Binder Helices on a Cyclic Nucleotide-Binding Protein: A Study in Side-Chain Changes

The target is a cyclic nucleotide-binding protein from the Terrabacteria group, possibly one domain of a longer chain: MANLDMFHNDPSLRALKAGEVVFSAGDQGDAMYVVVEGSVDIILPDGTVVATVAPGGIFGEMAIVDGRERSATATAKEASKVAPINTRRFTYLVQNTPFFAIEVMRTMAERLRTMDAKGIGPV

The binder is a minibinder of 89 residues, and its starting sequence is: MSKEDKKEFKRLKKILIKIIKMLFKAYALKFKAMKSGGGGKSFDFDFEELEEAFEKFLEKMENEEDVEKFLSLVEEAIEFFALLDEILQ

Structure prediction before any mutation:
């Protein structure tokens, strides 16, 4: 089952215009986000775009761990829709919809595979 | 691995281990609720032994420094939770 189906009609969906900021580096925040439509750029304080998050992807996930100050700015690259999931909502989803947590794990594992594959040079 | 890749690995590892802990706790609560309700299913396994095995598995994950080996452990966890979900449905 795709995670996006459960968020497609989520009443908390936040519509974003291109260039709209979801959060800035230095902000306090306790929510991670699922990208439902569009894409979101993750930008370091020096202006470097370190990732572009596509639909089905997540960002702001450190909120699951400790909800500390944001280390990067998240900005909509194009018109987008995102579902905010604070730590309390994440706990609720794990308890009531465990497939959501499993899909988050698959997404994080894919990030690790992508990072590791980039470390493999040409042979 | 670069210094940045090592930092990213540690970051993703921390997130994944946290999620795995949360997920196991959720299934443990479901298991206890089914036993206490008196109308629950009969289970094919000793959940206390499973809890002990899970704690050893977590320790292995926490200590694993190789990305490929850690990914294999994550896949094992995913398969385990899919099985638990079938059993506790």
């Amino acid at each position: 089952m795709a995670n996006l189906d459960m968020f497609h009609n989520d009443p908390s969906l936040r519509a974003l215009k291109a260039g709209e900021v979801v959060f800035s580096a230095g902000d306090q925040g306790d929510a991670m986000y699922v990208v439902v439509e569009g894409s979101v750029d993750i930008i370091l304080p020096d202006g470097t775009v370190v990732a572009t998050v596509a639909p089905g992807g997540i960002f702001g996930e450190m909120a699951i761990v400790d909800g500390r100050e944001r280390s990067a700015t998240a900005t909509a690259k194009e018109a987008s829709k995102v579902a905010p999931i604070n730590t309390r909502r994440f706990t609720y989803l794990v308890q009531n919809t465990p497939f959501f947590a499993i899909e988050v794990m698959r997404t994080m594992a894919e990030r690790l595979r992508t990072m590791d594959a980039k470390g493999i040079g040409p042979v | 691995m670069s210094k940045e890749d090592k930092k990213e690995f540690k970051r993703l590892k921390k997130i994944l281990i946290k999620i795995i802990k949360m997920l196991f706790k959720a299934y443990a609560l479901k298991f206890k609720a089914m036993k206490s309700g008196g109308g629950g299913k009969s289970f094919d396994f000793d959940f206390e032994e499973l809890e002990e095995a899970f704690e050893k598995f977590l320790e292995k994950m926490e200590n694993e420094e190789d990305v490929e080996k850690f990914l294999s452990l994550v896949e094992e966890a995913i398969e385990f939770f899919a099985l638990l979900d079938e059993i506790l449905q």

The site on the target is built mostly from helices. Its centre is greasy, with V65, F90, V94, P98, A101, V104, M105, M108 and L112 all available to a partner. Charged residues sit among and around these: E61 and D116 are acidic, while R106, R111 and R113 are basic. The binder covers this surface with two of its helices. Helix 1 supplies most of the contacts, running from D5 near target M115 to Y27 at target P98. Helix 3 adds a second row, from V67 and E68 beside target D116 to F81 at target I102. In the starting design, I15 and I19 of helix 1 lie over the greasy centre, and binder E75 forms a salt bridge with target R113.

Everything said here about structure and binding is calculated; none of it has been measured in a laboratory.

The change Y27F, near the end of helix 1, is predicted to have a neutral influence on binding to the target. Y27 rests against target P98, and F27 does the same. The two side chains differ only by a hydroxyl, which makes no hydrogen bond to the target in the model, so its loss probably costs little. The running best keeps Y27.

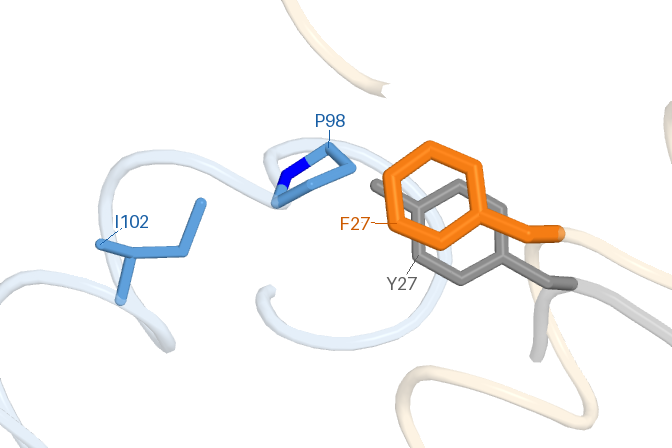
Y27F, with the old side chain in gray, the new one in orange and target residues P98 and I102 in blue. Here and below, any dashes link polar atoms that lie close in one sampled model; the description keeps to bonds found in a majority of the models.

The next variant is L71M, on helix 3. What it does to binding, relative to the running best, is reduce it, according to the prediction. L71 touches target A109, L112 and R113; M71 holds on to L112 and R113 but loses A109. Methionine is also more flexible than leucine, and holding it still may carry a cost. L71 stays.

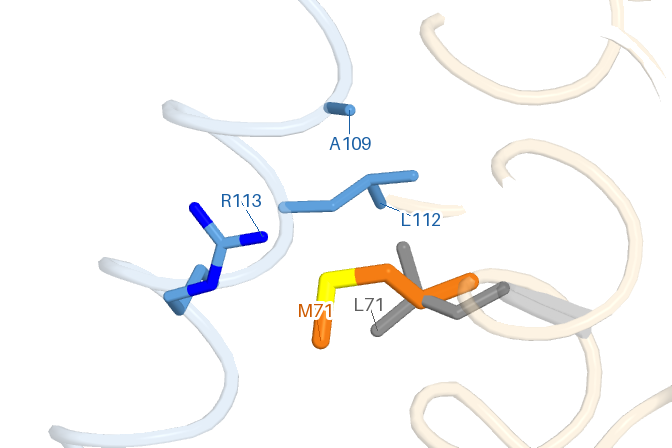
L71M beside target residues A109, L112 and R113.

In L16V, a leucine on helix 1 becomes the shorter valine. The variant and the running best are expected to bind the same. L16 lies against target M105 and M108, and V16 still reaches both. Both side chains are greasy, so the character of the contact is preserved, which may be why the lost bulk has no visible effect. L16 is retained.

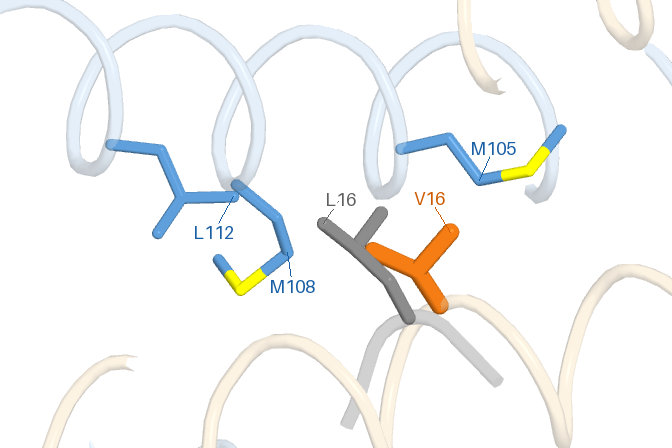
L16V, with target residues M105, M108 and L112.

I15F places an aromatic ring in the middle of helix 1, and the change is predicted to favor binding to the target. I15 sits against target E61, M62, V65 and M108. F15 gives up M62, keeps the other three, and adds I64, F90 and V104. A plausible reason is that the larger, flat side chain covers more of the greasy surface here. I15F is carried forward, and the running best now has F15.

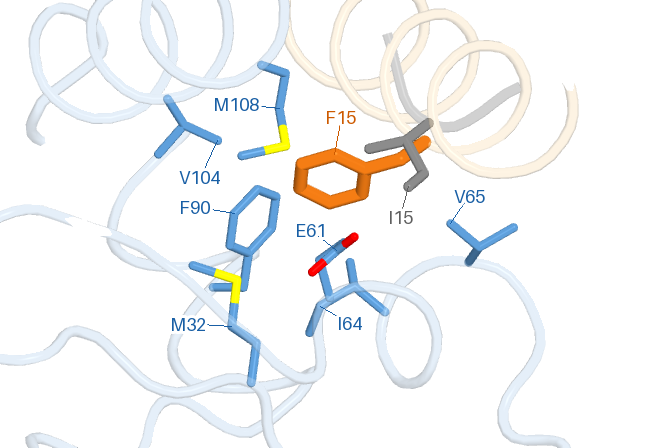
I15F, with target residues M32, E61, I64, V65, F90, V104 and M108.

F15E puts an acid at the same position. What this variant does to binding, relative to the running best, is reduce it by a large margin in the prediction. F15 touches E61, I64, V65, F90, V104 and M108 of the target, whereas E15 touches only M62 and V65. Nearby, binder L23 loses target V94 and M22 loses T91, although I19 picks up V65 and M108. A negative charge is likely to be poorly placed on a greasy surface, all the more so with acidic E61 close by. The running best keeps F15.

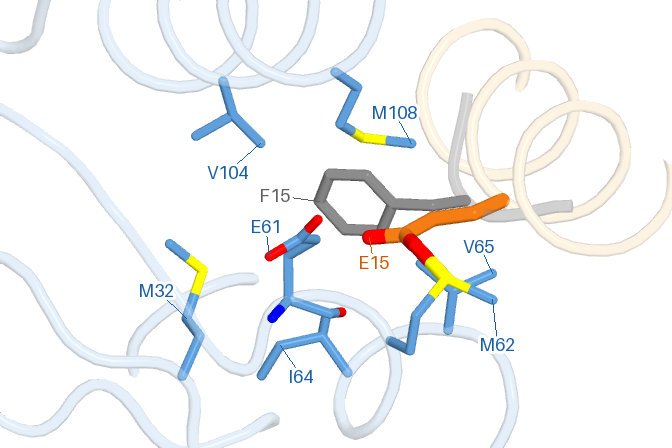
F15E, with target residues M32, E61, M62, I64, V65, V104 and M108.

L71W returns to helix 3 with a much larger side chain. Variant and running best are predicted to bind equally well. W71 touches target L112 and R113 but not A109, the same set that M71 reaches. Losing A109 therefore cannot by itself explain the weaker prediction for L71M. Tryptophan's broad greasy surface may make up for the loss. L71 remains in place.

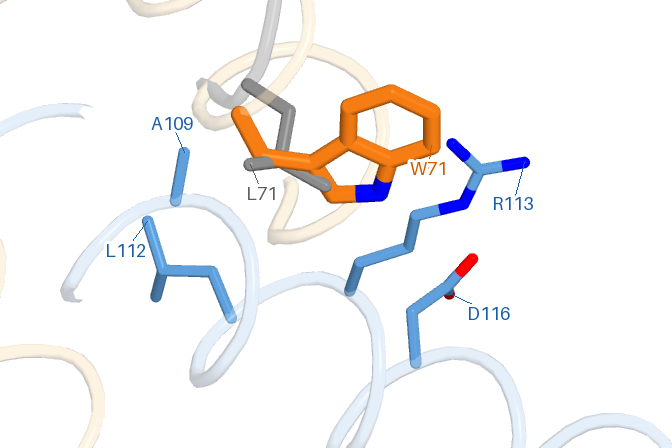
L71W, with target residues A109, L112, R113 and D116.

D5Y exchanges an acid for a tyrosine near the start of helix 1, and its predicted influence on binding is neutral. D5 lies against target M115 and G119. Y5 keeps M115, leaves G119, and gains D116, including a hydrogen bond to it. On paper that looks like a gain, yet none appears in the predicted binding, and the contacts do not say why. D5 stays.

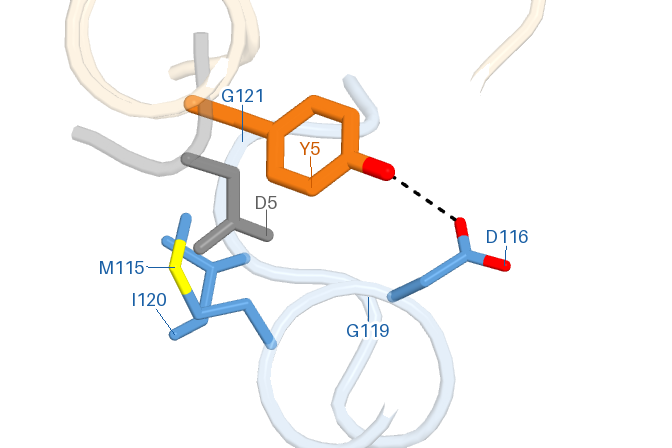
D5Y, with target residues M115, D116, G119, I120 and G121.

I19F brings a second aromatic ring to the centre of helix 1. Relative to the running best, this variant is predicted to reduce binding greatly. The contacts alone would not suggest it: I19 touches target F90, V104 and M105, and F19 keeps all three while adding V94 and A101. The one visible loss is next door, where binder M22 no longer meets V94. Perhaps the ring is too bulky for this spot, though the model does not prove it. The running best keeps I19.

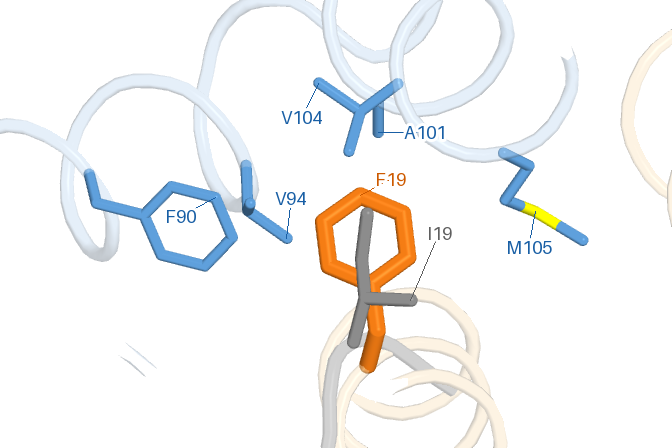
I19F, with target residues F90, V94, A101, V104 and M105.

E68K reverses a charge on helix 3. The variant is expected to bind tighter than the running best. E68 sits close to target D116, and two negative charges repel each other. K68 lies against the same D116 with a positive charge, so a repulsion has probably become an attraction. Other contacts shift as well: binder F81 gains target I102 and M105, while D5 loses M115 and G119 and A26 loses Q95. E68K is carried forward, so the running best now has both F15 and K68.

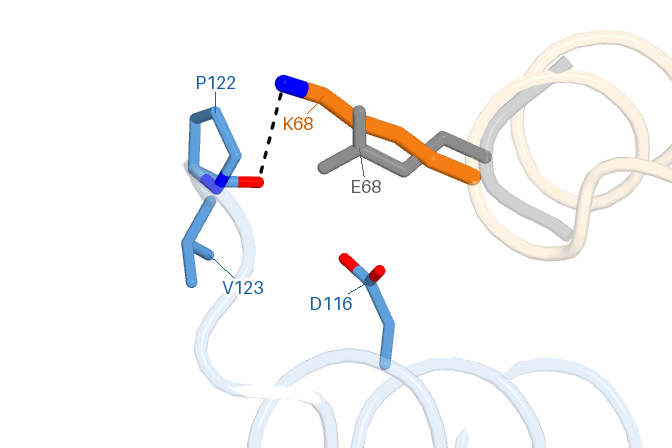
E68K, with target residues D116, P122 and V123.

F81L trims a ring on helix 3 to a leucine, with a predicted effect on binding that is neutral. F81 touches target I102 and M105; L81 keeps only M105. Elsewhere, binder I19 gains A101. Leucine is still greasy, and that may be enough at this position. F81 is kept.

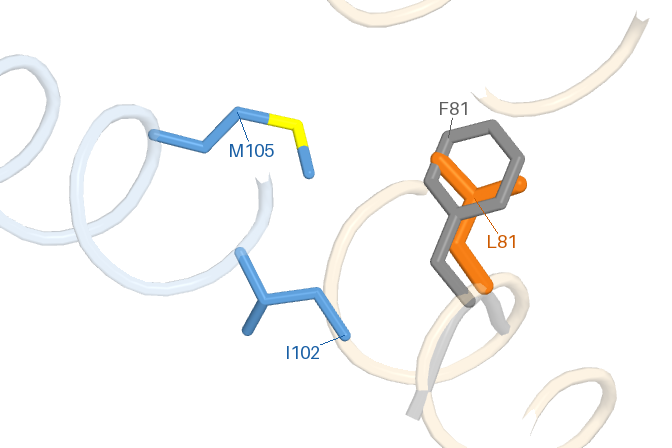
F81L, with target residues I102 and M105.

E8Q removes a negative charge from helix 1. What it does to binding, relative to the running best, is essentially nothing in the prediction. E8 has mixed surroundings: a salt bridge with target R111, an unfavorable closeness to target E61, and contact with M115. Q8 keeps only M115, and binder L23 loses V94. An attraction and a repulsion vanish together, and the two may roughly cancel. E8 stays.

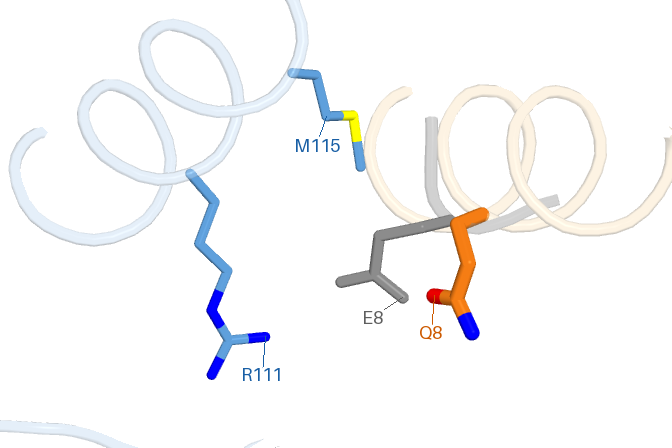
E8Q, with target residues R111 and M115.

I20W puts the largest natural side chain on helix 1, beside I19. This variant is predicted to bind far more weakly than the running best. I20 rests against target M105, but W20 keeps no lasting contact with the target, and binder F81 loses M105 too. Tryptophan is probably too large to take isoleucine's place here. The running best retains I20.

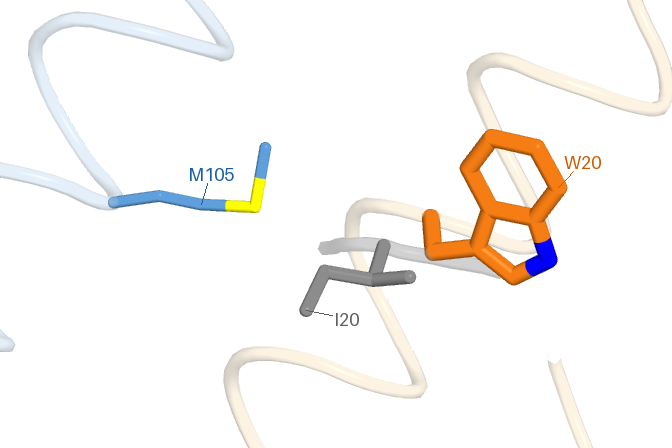
I20W, with target residue M105.

F15L comes back to the middle of helix 1 with a greasy side chain that has no ring, and the change is predicted to disfavor binding to the target. In the running best, F15 touches target I58, E61, I64, V65, F90, V104 and M108. L15 keeps E61, V65 and M108 and loses the rest. Greasy character alone seems insufficient; the size of the ring probably matters too. F15 stays.

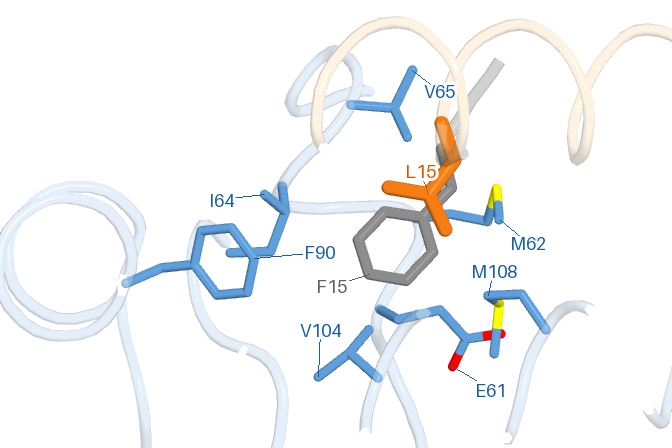
F15L, with target residues E61, M62, I64, V65, F90, V104 and M108.

I19V shortens isoleucine by one carbon. What the variant does to binding, relative to the running best, is essentially nothing, as far as the prediction can tell. V19 still meets target F90 and M105 but no longer reaches V104. The two side chains are alike in shape and greasiness, which probably explains the small effect. I19 is kept.

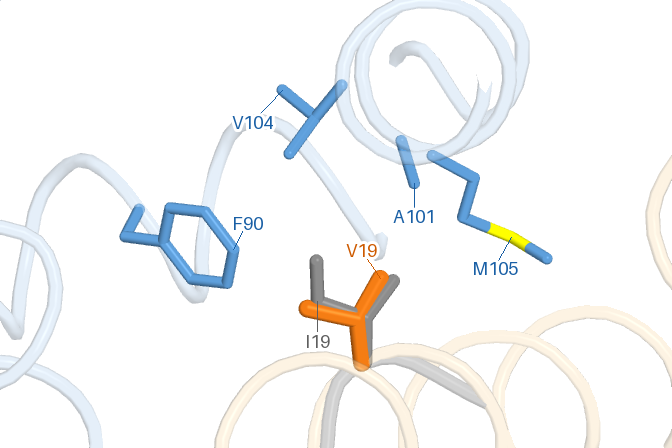
I19V, with target residues F90, A101, V104 and M105.

L23E sets an acid toward the far end of helix 1. The variant is expected to bind much more weakly than the running best. L23 touches target V94, P98 and A101, all greasy. For E23 the model gives no placement firm enough to read, so its contacts cannot be compared. A charged group would be expected to sit badly against such a surface. L23 remains.

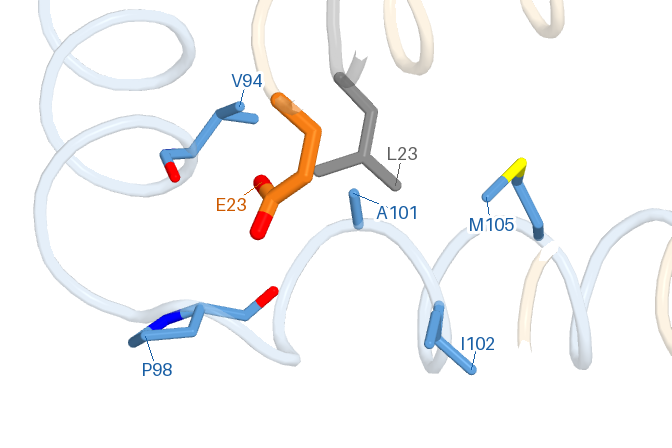
L23E, with target residues V94, P98, A101, I102 and M105.

F15K tries a long, positively charged side chain in place of the ring, and it is predicted to disfavor binding to the target. K15 does find polar partners: a salt bridge with target D66 and hydrogen bonds to the backbone of M62 and I64. It also touches M62 and M108. In exchange, the contacts of F15 with I58, E61, V65, F90 and V104 disappear, and binder R11 comes close to target R68, which has the same charge. The new polar contacts apparently do not repay the lost greasy ones. F15 stays.

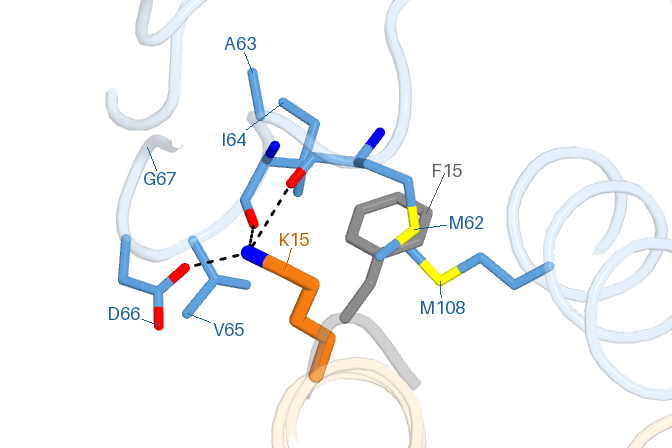
F15K, with target residues M62, A63, I64, V65, D66, G67 and M108.

L16F enlarges the side chain that L16V made smaller. What it does to binding, relative to the running best, is again essentially nothing in the prediction. F16 keeps target M105 and M108 and adds A109 and L112, while binder L23 and Y27 both gain I102. Against that, F15 loses I64 and F90, and I19 loses V104. Gains at one place and losses at another may balance. L16 is kept.

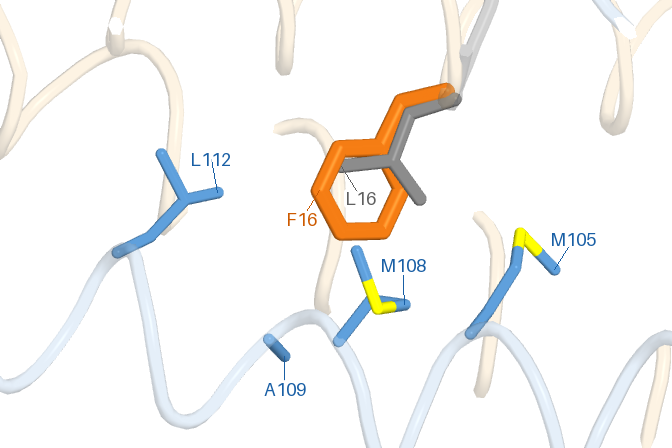
L16F, with target residues M105, M108, A109 and L112.

The best design overall is the starting sequence with I15F + E68K, and it is predicted to bind better than the start: MSKEDKKEFKRLKKFLIKIIKMLFKAYALKFKAMKSGGGGKSFDFDFEELEEAFEKFLEKMENEEDVKKFLSLVEEAIEFFALLDEILQ

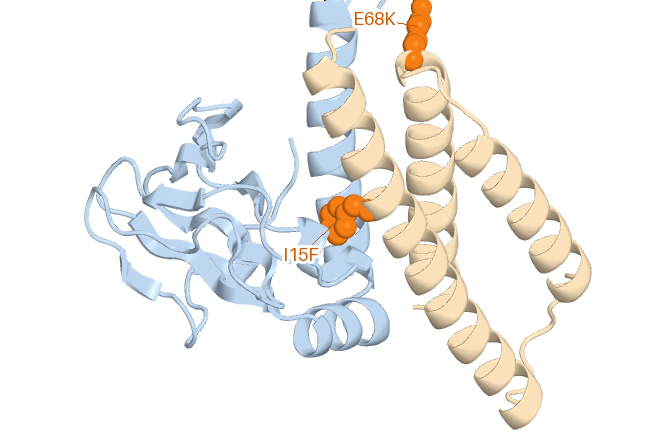
The whole final complex, with the target in pale blue, the binder in pale orange, and the changed side chains F15 and K68 as orange spheres.

What this target wants, as far as the predictions show, is a greasy helix 1 fitted closely to its centre. Position 15 carries the most weight among those examined: phenylalanine, spread over V65, F90, V104 and M108, is favored over isoleucine, leucine, lysine and glutamate. Position 19 prefers a compact branched side chain, isoleucine or valine, and phenylalanine is strongly disfavored, so a ring that helps at one position can harm at another. Position 20 should not take tryptophan, and position 23, facing V94, P98 and A101, should not take an acid.

On helix 3, the predictions favor lysine over glutamate at position 68, beside acidic D116. Position 71 accepts leucine or tryptophan but not methionine as readily. Binder E75, paired with target R113, was never varied, so its value is untested. Other places are forgiving of the changes tried: valine or phenylalanine at 16, phenylalanine at 27, leucine at 81, tyrosine at 5 and glutamine at 8. The predictions therefore favor filling the greasy centre with side chains of the right size, keeping acids away from it and from D116, and not counting on a new hydrogen bond or salt bridge to make up for lost greasy contact.